# Nanobody changes at a helix-and-strand surface of ribosomal protein uS10

The surface covered by the binder lay near the C-terminus of archaeal uS10, a protein of the small ribosomal subunit. It consisted mainly of a helix, a neighbouring strand and the loop joining them, with hydrophobic side chains interspersed among lysines and arginines.

Target sequence: MKSYIKIRLEADNPEELQYVIDQIMQVAQAYNMKVVGPVPLPTKELKIVTRRTPCGDGSDTYETWRKRIRKRYITIYGDDKSIRNLLKIKVPPTVYIKIKMGQNKAK

Starting nanobody (VHH) sequence: QVQLVESGGGLVQTGDSLRLSCAASGRTDSLDIMGWFRQAPGKERELVAAIIISVAETYYADFAKGRFTISRDNAKNMLYLRMSSLKPEDTAVYYCAADEEVNLNKIYTDYDYWGQGTQVTVSS

Folding the sequences together gives this model.
Amino acid sequence: MKSYIKIRLEADNPEELQYVIDQIMQVAQAYNMKVVGPVPLPTKELKIVTRRTPCGDGSDTYETWRKRIRKRYITIYGDDKSIRNLLKIKVPPTVYIKIKMGQNKAK
Amino acid sequence: QVQLVESGGGLVQTGDSLRLSCAASGRTDSLDIMGWFRQAPGKERELVAAIIISVAETYYADFAKGRFTISRDNAKNMLYLRMSSLKPEDTAVYYCAADEEVNLNKIYTDYDYWGQGTQVTVSS
Repeated sequence: MKSYIKIRLEADNPEELQYVIDQIMQVAQAYNMKVVGPVPLPTKELKIVTRRTPCGDGSDTYETWRKRIRKRYITIYGDDKSIRNLLKIKVPPTVYIKIKMGQNKAK
Repeated sequence: QVQLVESGGGLVQTGDSLRLSCAASGRTDSLDIMGWFRQAPGKERELVAAIIISVAETYYADFAKGRFTISRDNAKNMLYLRMSSLKPEDTAVYYCAADEEVNLNKIYTDYDYWGQGTQVTVSS
């Protein structure tokens, strides 16, 4: 019976995001699992406005801080035993990872 | 959708064992993970143990390792938590939880379905 795992990744640090993606790809390759993705999803941008200086002359200087939340979607197909190995990847605490596992019936 | 009902709590003595049960009903075939959480008065809710249903992979909090065992009866849609060597620090309300998706980085968060909880009290 063919199984799948759908993985959603979100992170603001592209290096940590890529680290997780690389682990996923390495495991999939080692166990000959079919990979669809990683598909980039729209990046969420968070805007944080901080007041730099109070100014009494009628102009305020604001510092804009931008946080970009990068999103990736990966689907992997394989045997139940092979897919279980994806549950053992090391995920930094700054990387949001959600999975859904299931089984497809043969076509 | 999914309903979770805990049972098996009660008053026990230090060193005793206790088995909690959680009966799942409704659309249980869509669930991907189930787990046990606990909340002591004045503290935040914390994971005790979780199990990914399709592969039976288990996760335990550090305080639970070696003392608690999570298990599931797939045919009956029952989740169990066997607690042994109980300590007064284990006194809390224990909750059954379930979700259709697994948050691998934070197994102890983002559950959609929760039971009402069962009280476990461990006396000296």

All structures and binding outcomes here came from prediction, and none was measured. Residues are numbered sequentially along each chain, not by an antibody scheme. Each trial changed the best design so far and was compared with it. At the outset this was the starting nanobody, which could not be placed on the target with confidence.

## Trial 1: D32->F/Y59->L

The predicted effect of D32->F/Y59->L on binding was detrimental. The binder traded a CDR1 acid for an aromatic ring and a CDR2 tyrosine for a smaller aliphatic side chain. Neither version had a reliable pose, so no contact could explain the result.

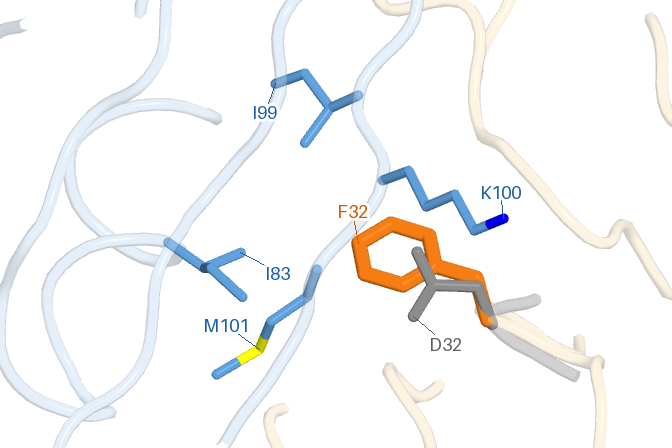
D32->F, with the old side chain in gray, the new one in orange and target I83, I99, K100 and M101 in blue. Throughout, dashed lines are the polar contacts of just the one model drawn; a bond that most other predictions lack is treated as absent in the text.

## Trial 2: E100->L

When E100->L was introduced into the starting design, predicted binding was weakened. The change replaced a negative charge in CDR3 with a hydrophobic group. The binder's placement stayed uncertain, leaving the cause unknown.

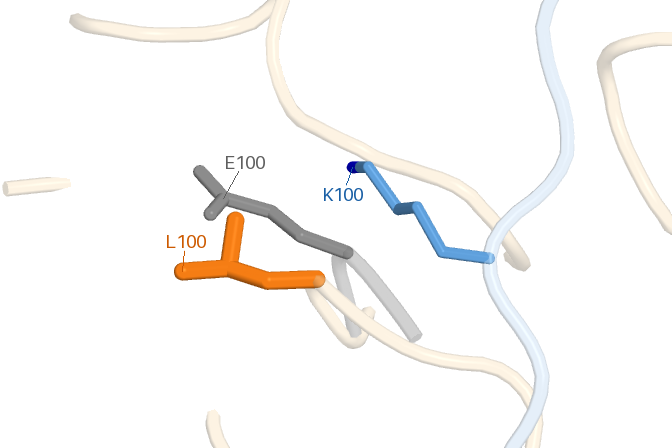
E100->L beside target K100.

## Trial 3: V102->L

Variant V102->L had lower predicted affinity than the starting design. Leucine lengthened this CDR3 side chain and moved its branch point away from the backbone, but there was no dependable model of what either residue touched.

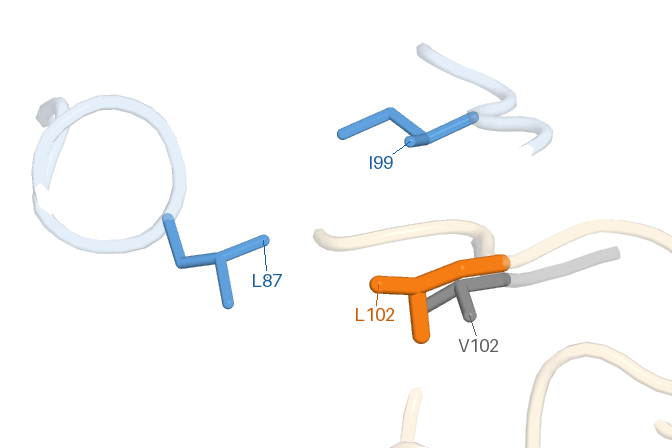
V102->L with target L87 and I99.

## Trial 4: V55->Y/E57->Y

For the V55->Y/E57->Y variant, the interface was predicted to bind worse. Tyrosine is common in antibody binding sites, yet adding it at both CDR2 positions did not settle the binder on the target. The separate effects of the changes were unresolved.

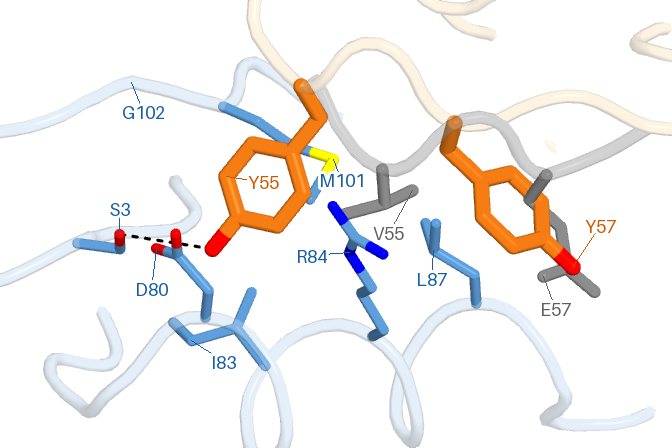
V55->Y/E57->Y near target D80, I83, R84, L87 and M101.

## Trial 5: E57->D

The computed effect of E57->D on binding was unfavorable. Aspartate kept the CDR2 charge while shortening its reach by a methylene group. Without a trustworthy pose, the loss could not be traced to an interaction.

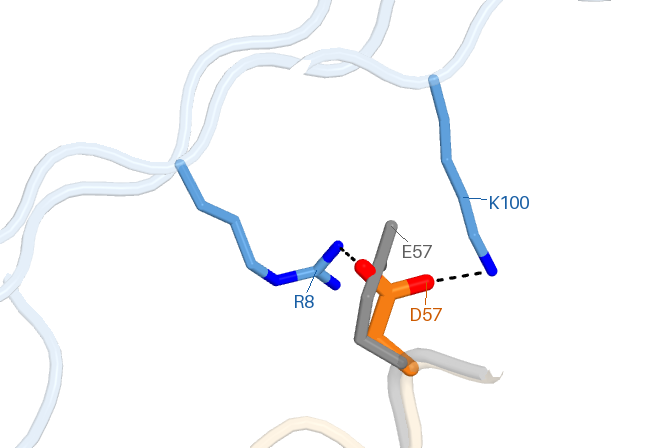
E57->D with target R8 and K100, the old binder superimposed on the new pose.

## Trial 6: E100->D/V102->M

Introducing E100->D/V102->M weakened modelled binding. CDR3 received a shorter acid and a longer, more flexible hydrophobic residue. The docking remained doubtful, and neither change could be singled out.

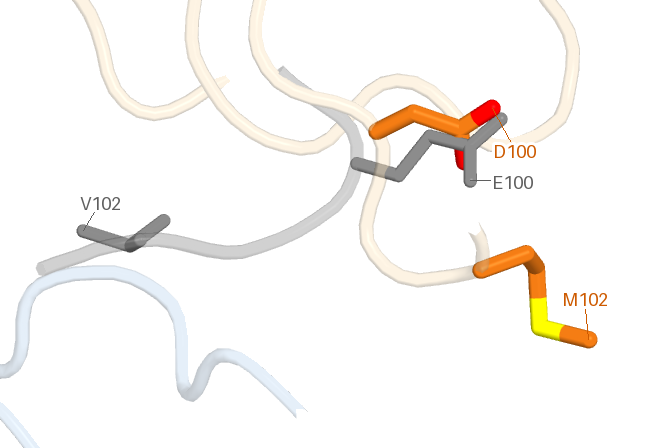
E100->D/V102->M, with the old binder overlaid on the new pose and no target residue near enough to draw.

## Trial 7: V102->Y/L104->F

The expected affinity of V102->Y/L104->F was lower than that of the starting design. Both aliphatic CDR3 residues became bulkier aromatics. The complex was too uncertain to show whether their size was responsible.

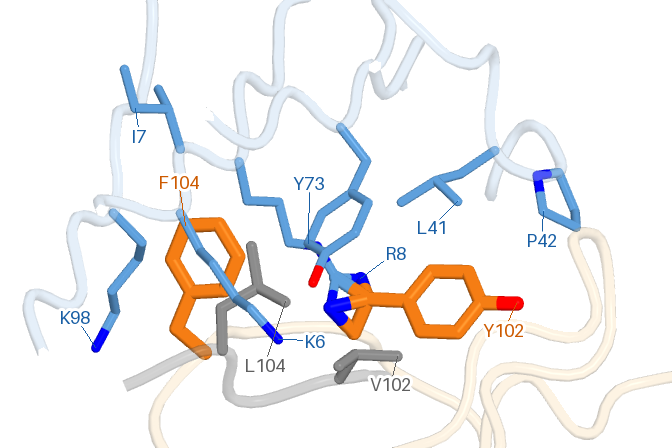
V102->Y/L104->F near target K6, I7, R8, Y73 and K98, the old binder aligned to the new pose.

## Trial 8: S30->W

The S30->W variant was modelled as binding worse. A small polar CDR1 residue gave way to a large indole ring, but the extra surface brought no well-defined binding mode to interpret.

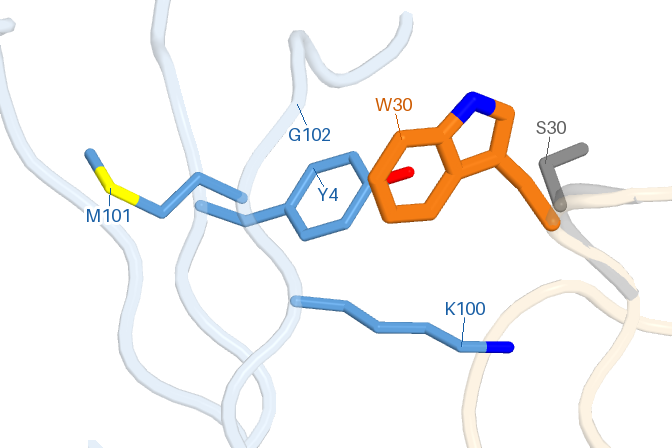
S30->W with target Y4, K100, M101 and G102, the old binder superimposed on the new pose.

## Trial 9: S30->Y/D32->E

The effect of S30->Y/D32->E on predicted binding was detrimental. CDR1 gained an aromatic ring and a longer acid, again without reliable contacts to account for the outcome. The starting sequence remained the best design so far.

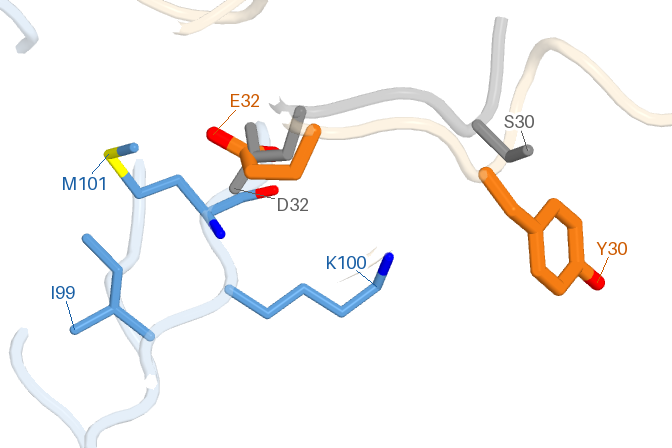
S30->Y/D32->E beside target I99, K100 and M101.

## Trial 10: S54->L

When S54->L was introduced, predicted binding was greatly improved. The binder now took up a credible pose, with L54 of CDR2 resting against target M101, G102 and Q103 at the end of the strand.

Leucine offers a nonpolar surface that serine lacks, suited to covering a methionine and the exposed backbone around a glycine. That packing plausibly anchored the loop. S54->L was carried forward.

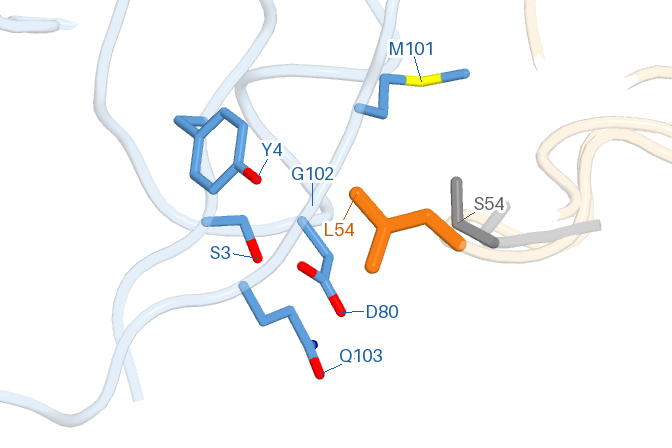
S54->L among target S3, Y4, D80, M101, G102 and Q103.

## Trial 11: D32->A

Variant D32->A had lower computed affinity than the best design so far. In CDR1, D32 had lain against target K100 and M101, forming a salt bridge with the lysine and a hydrogen bond to the methionine's backbone. Alanine only grazed M101, and the backbones of binder S30 and E100 lost their hydrogen bonds to target K100.

A methyl group probably lacked the reach and polarity to hold this part of the strand. D32 was retained.

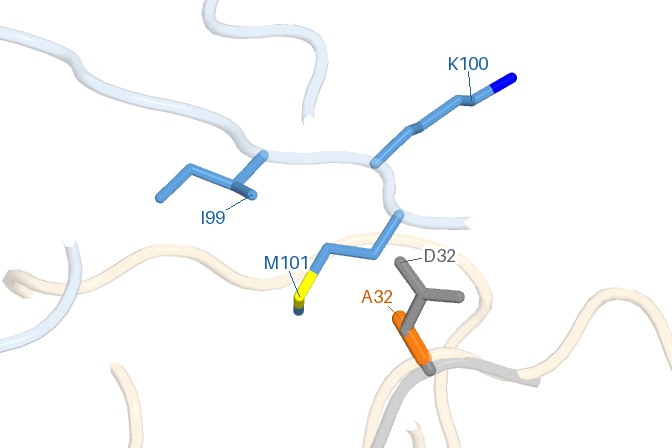
D32->A next to target I99, K100 and M101.

## Trial 12: L104->E

For the L104->E variant, the interface was predicted to bind far worse. L104 in CDR3 had nestled against target I97 and I99, whereas the glutamate variant could no longer be placed reliably.

Burying a carboxylate against isoleucines would strip away its water without supplying a polar partner, a likely reason for so large a loss. The change was dropped.

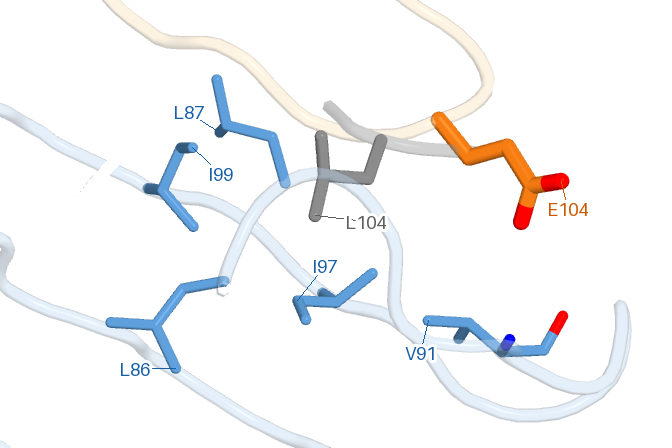
L104->E with target L86, L87, V91, I97 and I99, the variant overlaid on the earlier design's pose.

## Trial 13: N103->W

The modelled effect of N103->W on binding was unfavorable. N103 in CDR3 had touched target K98, and tryptophan spread across E10, Y96 and I97 as well. Binder L54 reached target D80, and binder L104 gained a main-chain hydrogen bond with target I97.

Binder N105, however, picked up target Y96 while losing its packing against V91 and its hydrogen bond to the P92 backbone. Disturbing that hold on the target loop may have outweighed the added contacts.

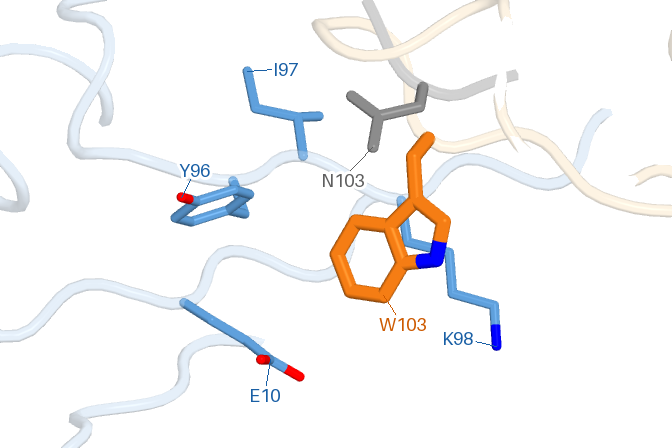
N103->W with target E10, Y96, I97 and K98.

## Trial 14: N103->R

With N103->R introduced, binding was predicted to weaken. Arginine formed a hydrogen bond to target Y96, and binder L104 again paired its backbone with that of target I97. But where asparagine had simply rested against target K98, arginine brought a positive charge close to the lysine. Repulsion may have added to the cost of a larger side chain here, and N103 stayed.

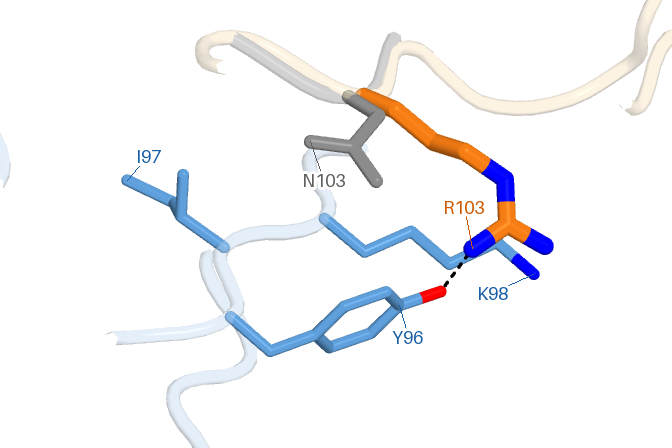
N103->R beside target Y96, I97 and K98.

## Trial 15: I52->V/V102->I

Variant I52->V/V102->I had higher predicted affinity than the design carrying S54->L alone. In CDR2, V52 kept the contact with target L87 but gave up the one with M101. In CDR3, I102 preserved valine's packing and main-chain hydrogen bond with target I99. Elsewhere, binder V55 gained contact with target M101, and binder L104 with target I89.

These small adjustments, both preserving beta-branching, may have let the loops settle more closely on the hydrophobic surface. Neither was tested alone, and both were carried forward.

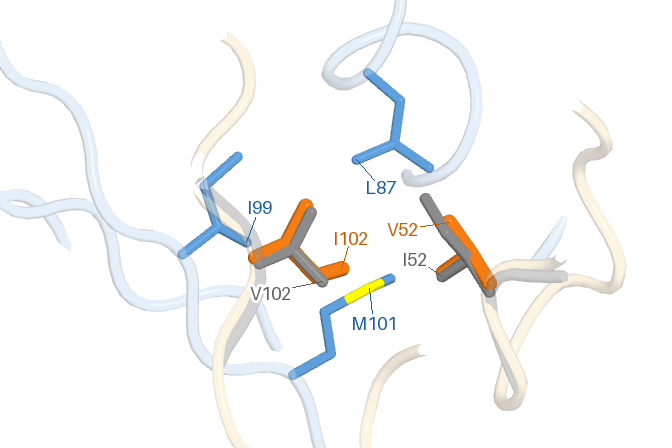
I52->V/V102->I with target L87, I99 and M101.

## Trial 16: D32->S/N105->P

The D32->S/N105->P interface was computed to bind worse. Serine kept the hydrogen bond to the backbone of target M101 but lost aspartate's packing and its salt bridge with K100. In CDR3, proline still touched target V91 but could not reproduce asparagine's hydrogen bonds to the P92 and V95 backbones.

Binder E100 exchanged its backbone hydrogen bond to target K100 for a salt bridge, binder L54 reached target D80, and binder L104 gained a main-chain bond with target I97. Meanwhile binder S30 lost its bond to target K100, and binder V55 left target M101. Either change could have caused the decline, and neither was kept.

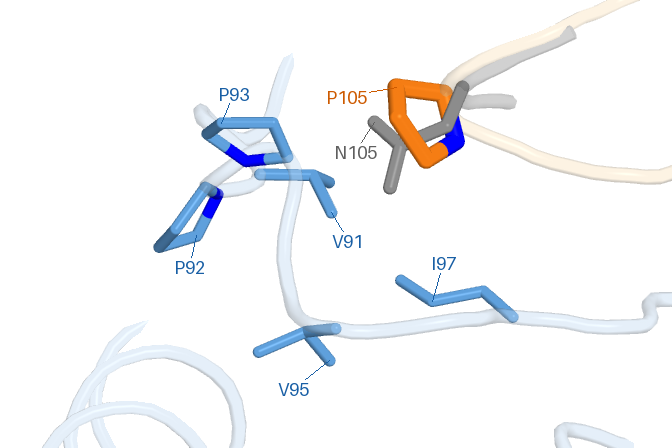
N105->P near target V91, P92, P93, V95 and I97.

## Trial 17: D32->N/L104->I

The predicted effect of D32->N/L104->I on binding was favorable. Asparagine gave up the salt bridge but preserved the packing against target K100 and M101 and the hydrogen bond to the M101 backbone. Isoleucine stayed on target L87, I89 and I99 while losing leucine's contact with I97.

Binder N105 gained a hydrogen bond to the backbone of target V91. The backbone bonds from binder S30 and E100 to target K100 disappeared, as did a salt bridge between binder E101 and target K98.

These contacts did not readily explain the gain, and neither change could take sole credit. They did suggest that shape and hydrogen bonding mattered more than charge at binder position 32. Both changes were carried forward.

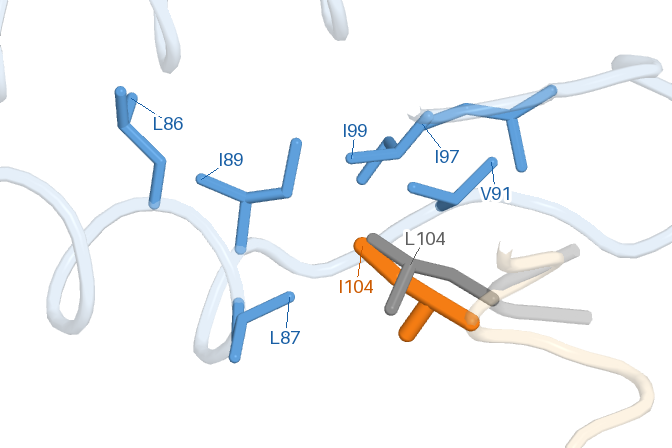
L104->I among target L86, L87, I89, V91, I97 and I99.

## Trial 18: V55->L

When V55->L was introduced into the best design so far, modelled binding was weakened. V55 in CDR2 had contacted target D80, R84 and M101, with its backbone hydrogen-bonded to R84. Leucine kept all of this and also reached target L87.

No lost contact accounted for the result. Compact valine may simply have fitted better between helix and strand, and it was retained.

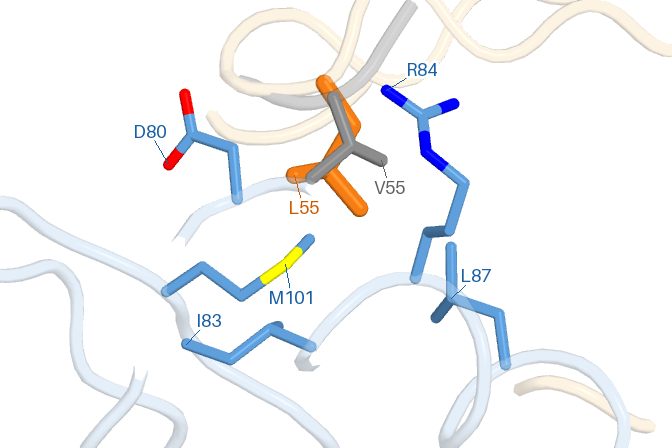
V55->L with target D80, I83, R84, L87 and M101.

## Trial 19: I102->F/N103->H

Variant I102->F/N103->H had lower expected affinity than the best design so far. Phenylalanine maintained the packing and main-chain bond with target I99 and added L87. Histidine stayed against target K98, touched Y96 and hydrogen-bonded to the I97 backbone.

The added contacts left the decline unexplained, although the rings may have been hard to accommodate where CDR3 ran along the strand. Neither change was kept.

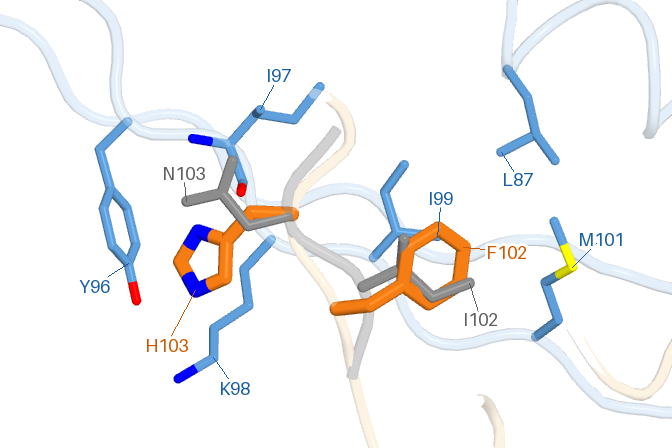
I102->F/N103->H near target L87, Y96, I97, K98, I99 and M101.

## The final design: D32->N/I52->V/S54->L/V102->I/L104->I

The best design overall came from trial 17. It was predicted to bind far better than the starting nanobody, with moderate confidence in the modelled interface.

Final sequence: QVQLVESGGGLVQTGDSLRLSCAASGRTDSLNIMGWFRQAPGKERELVAAIVILVAETYYADFAKGRFTISRDNAKNMLYLRMSSLKPEDTAVYYCAADEEININKIYTDYDYWGQGTQVTVSS

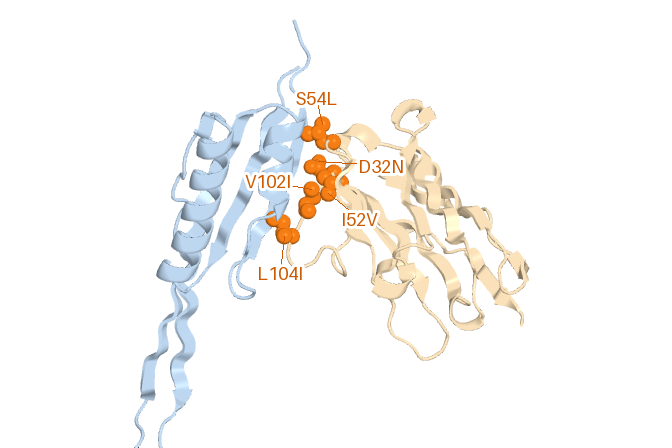
The whole final complex, with the target in pale blue, the binder in pale orange and side chains that differ from the start as orange spheres.

## What this target wanted from a binder

The predictions favored aliphatic side chains over the hydrophobic surface of the helix and strand. Binder L54, against target M101, G102 and Q103, gave the only gain traceable to a single change. Binder V52 covered target L87 and M101 in the final model, and binder V55 lay against target D80, R84 and M101. In CDR3, I102 paired its backbone with target I99, while position 104 suited leucine or isoleucine against target L87, I89 and I99.

Around this core, the models favored modest polar residues. Binder N32 bonded to the backbone of target M101, binder N105 to the backbones of target V91 and P92, and binder N103 rested on target K98. Binder E57, E101 and D110 formed salt bridges with target R84, R8 and K98 respectively, although their individual contributions were not tested in that pose.

The predictions argued most strongly against an acid at binder position 104. They also disfavored alanine at 32, a bulky or positive residue at 103 and a larger residue at 55. Aromatics at 102 fared poorly too, though only in paired changes. Overall, they favored close hydrophobic fit and hydrogen bonds to the target's backbone over larger side chains that merely touched more of it.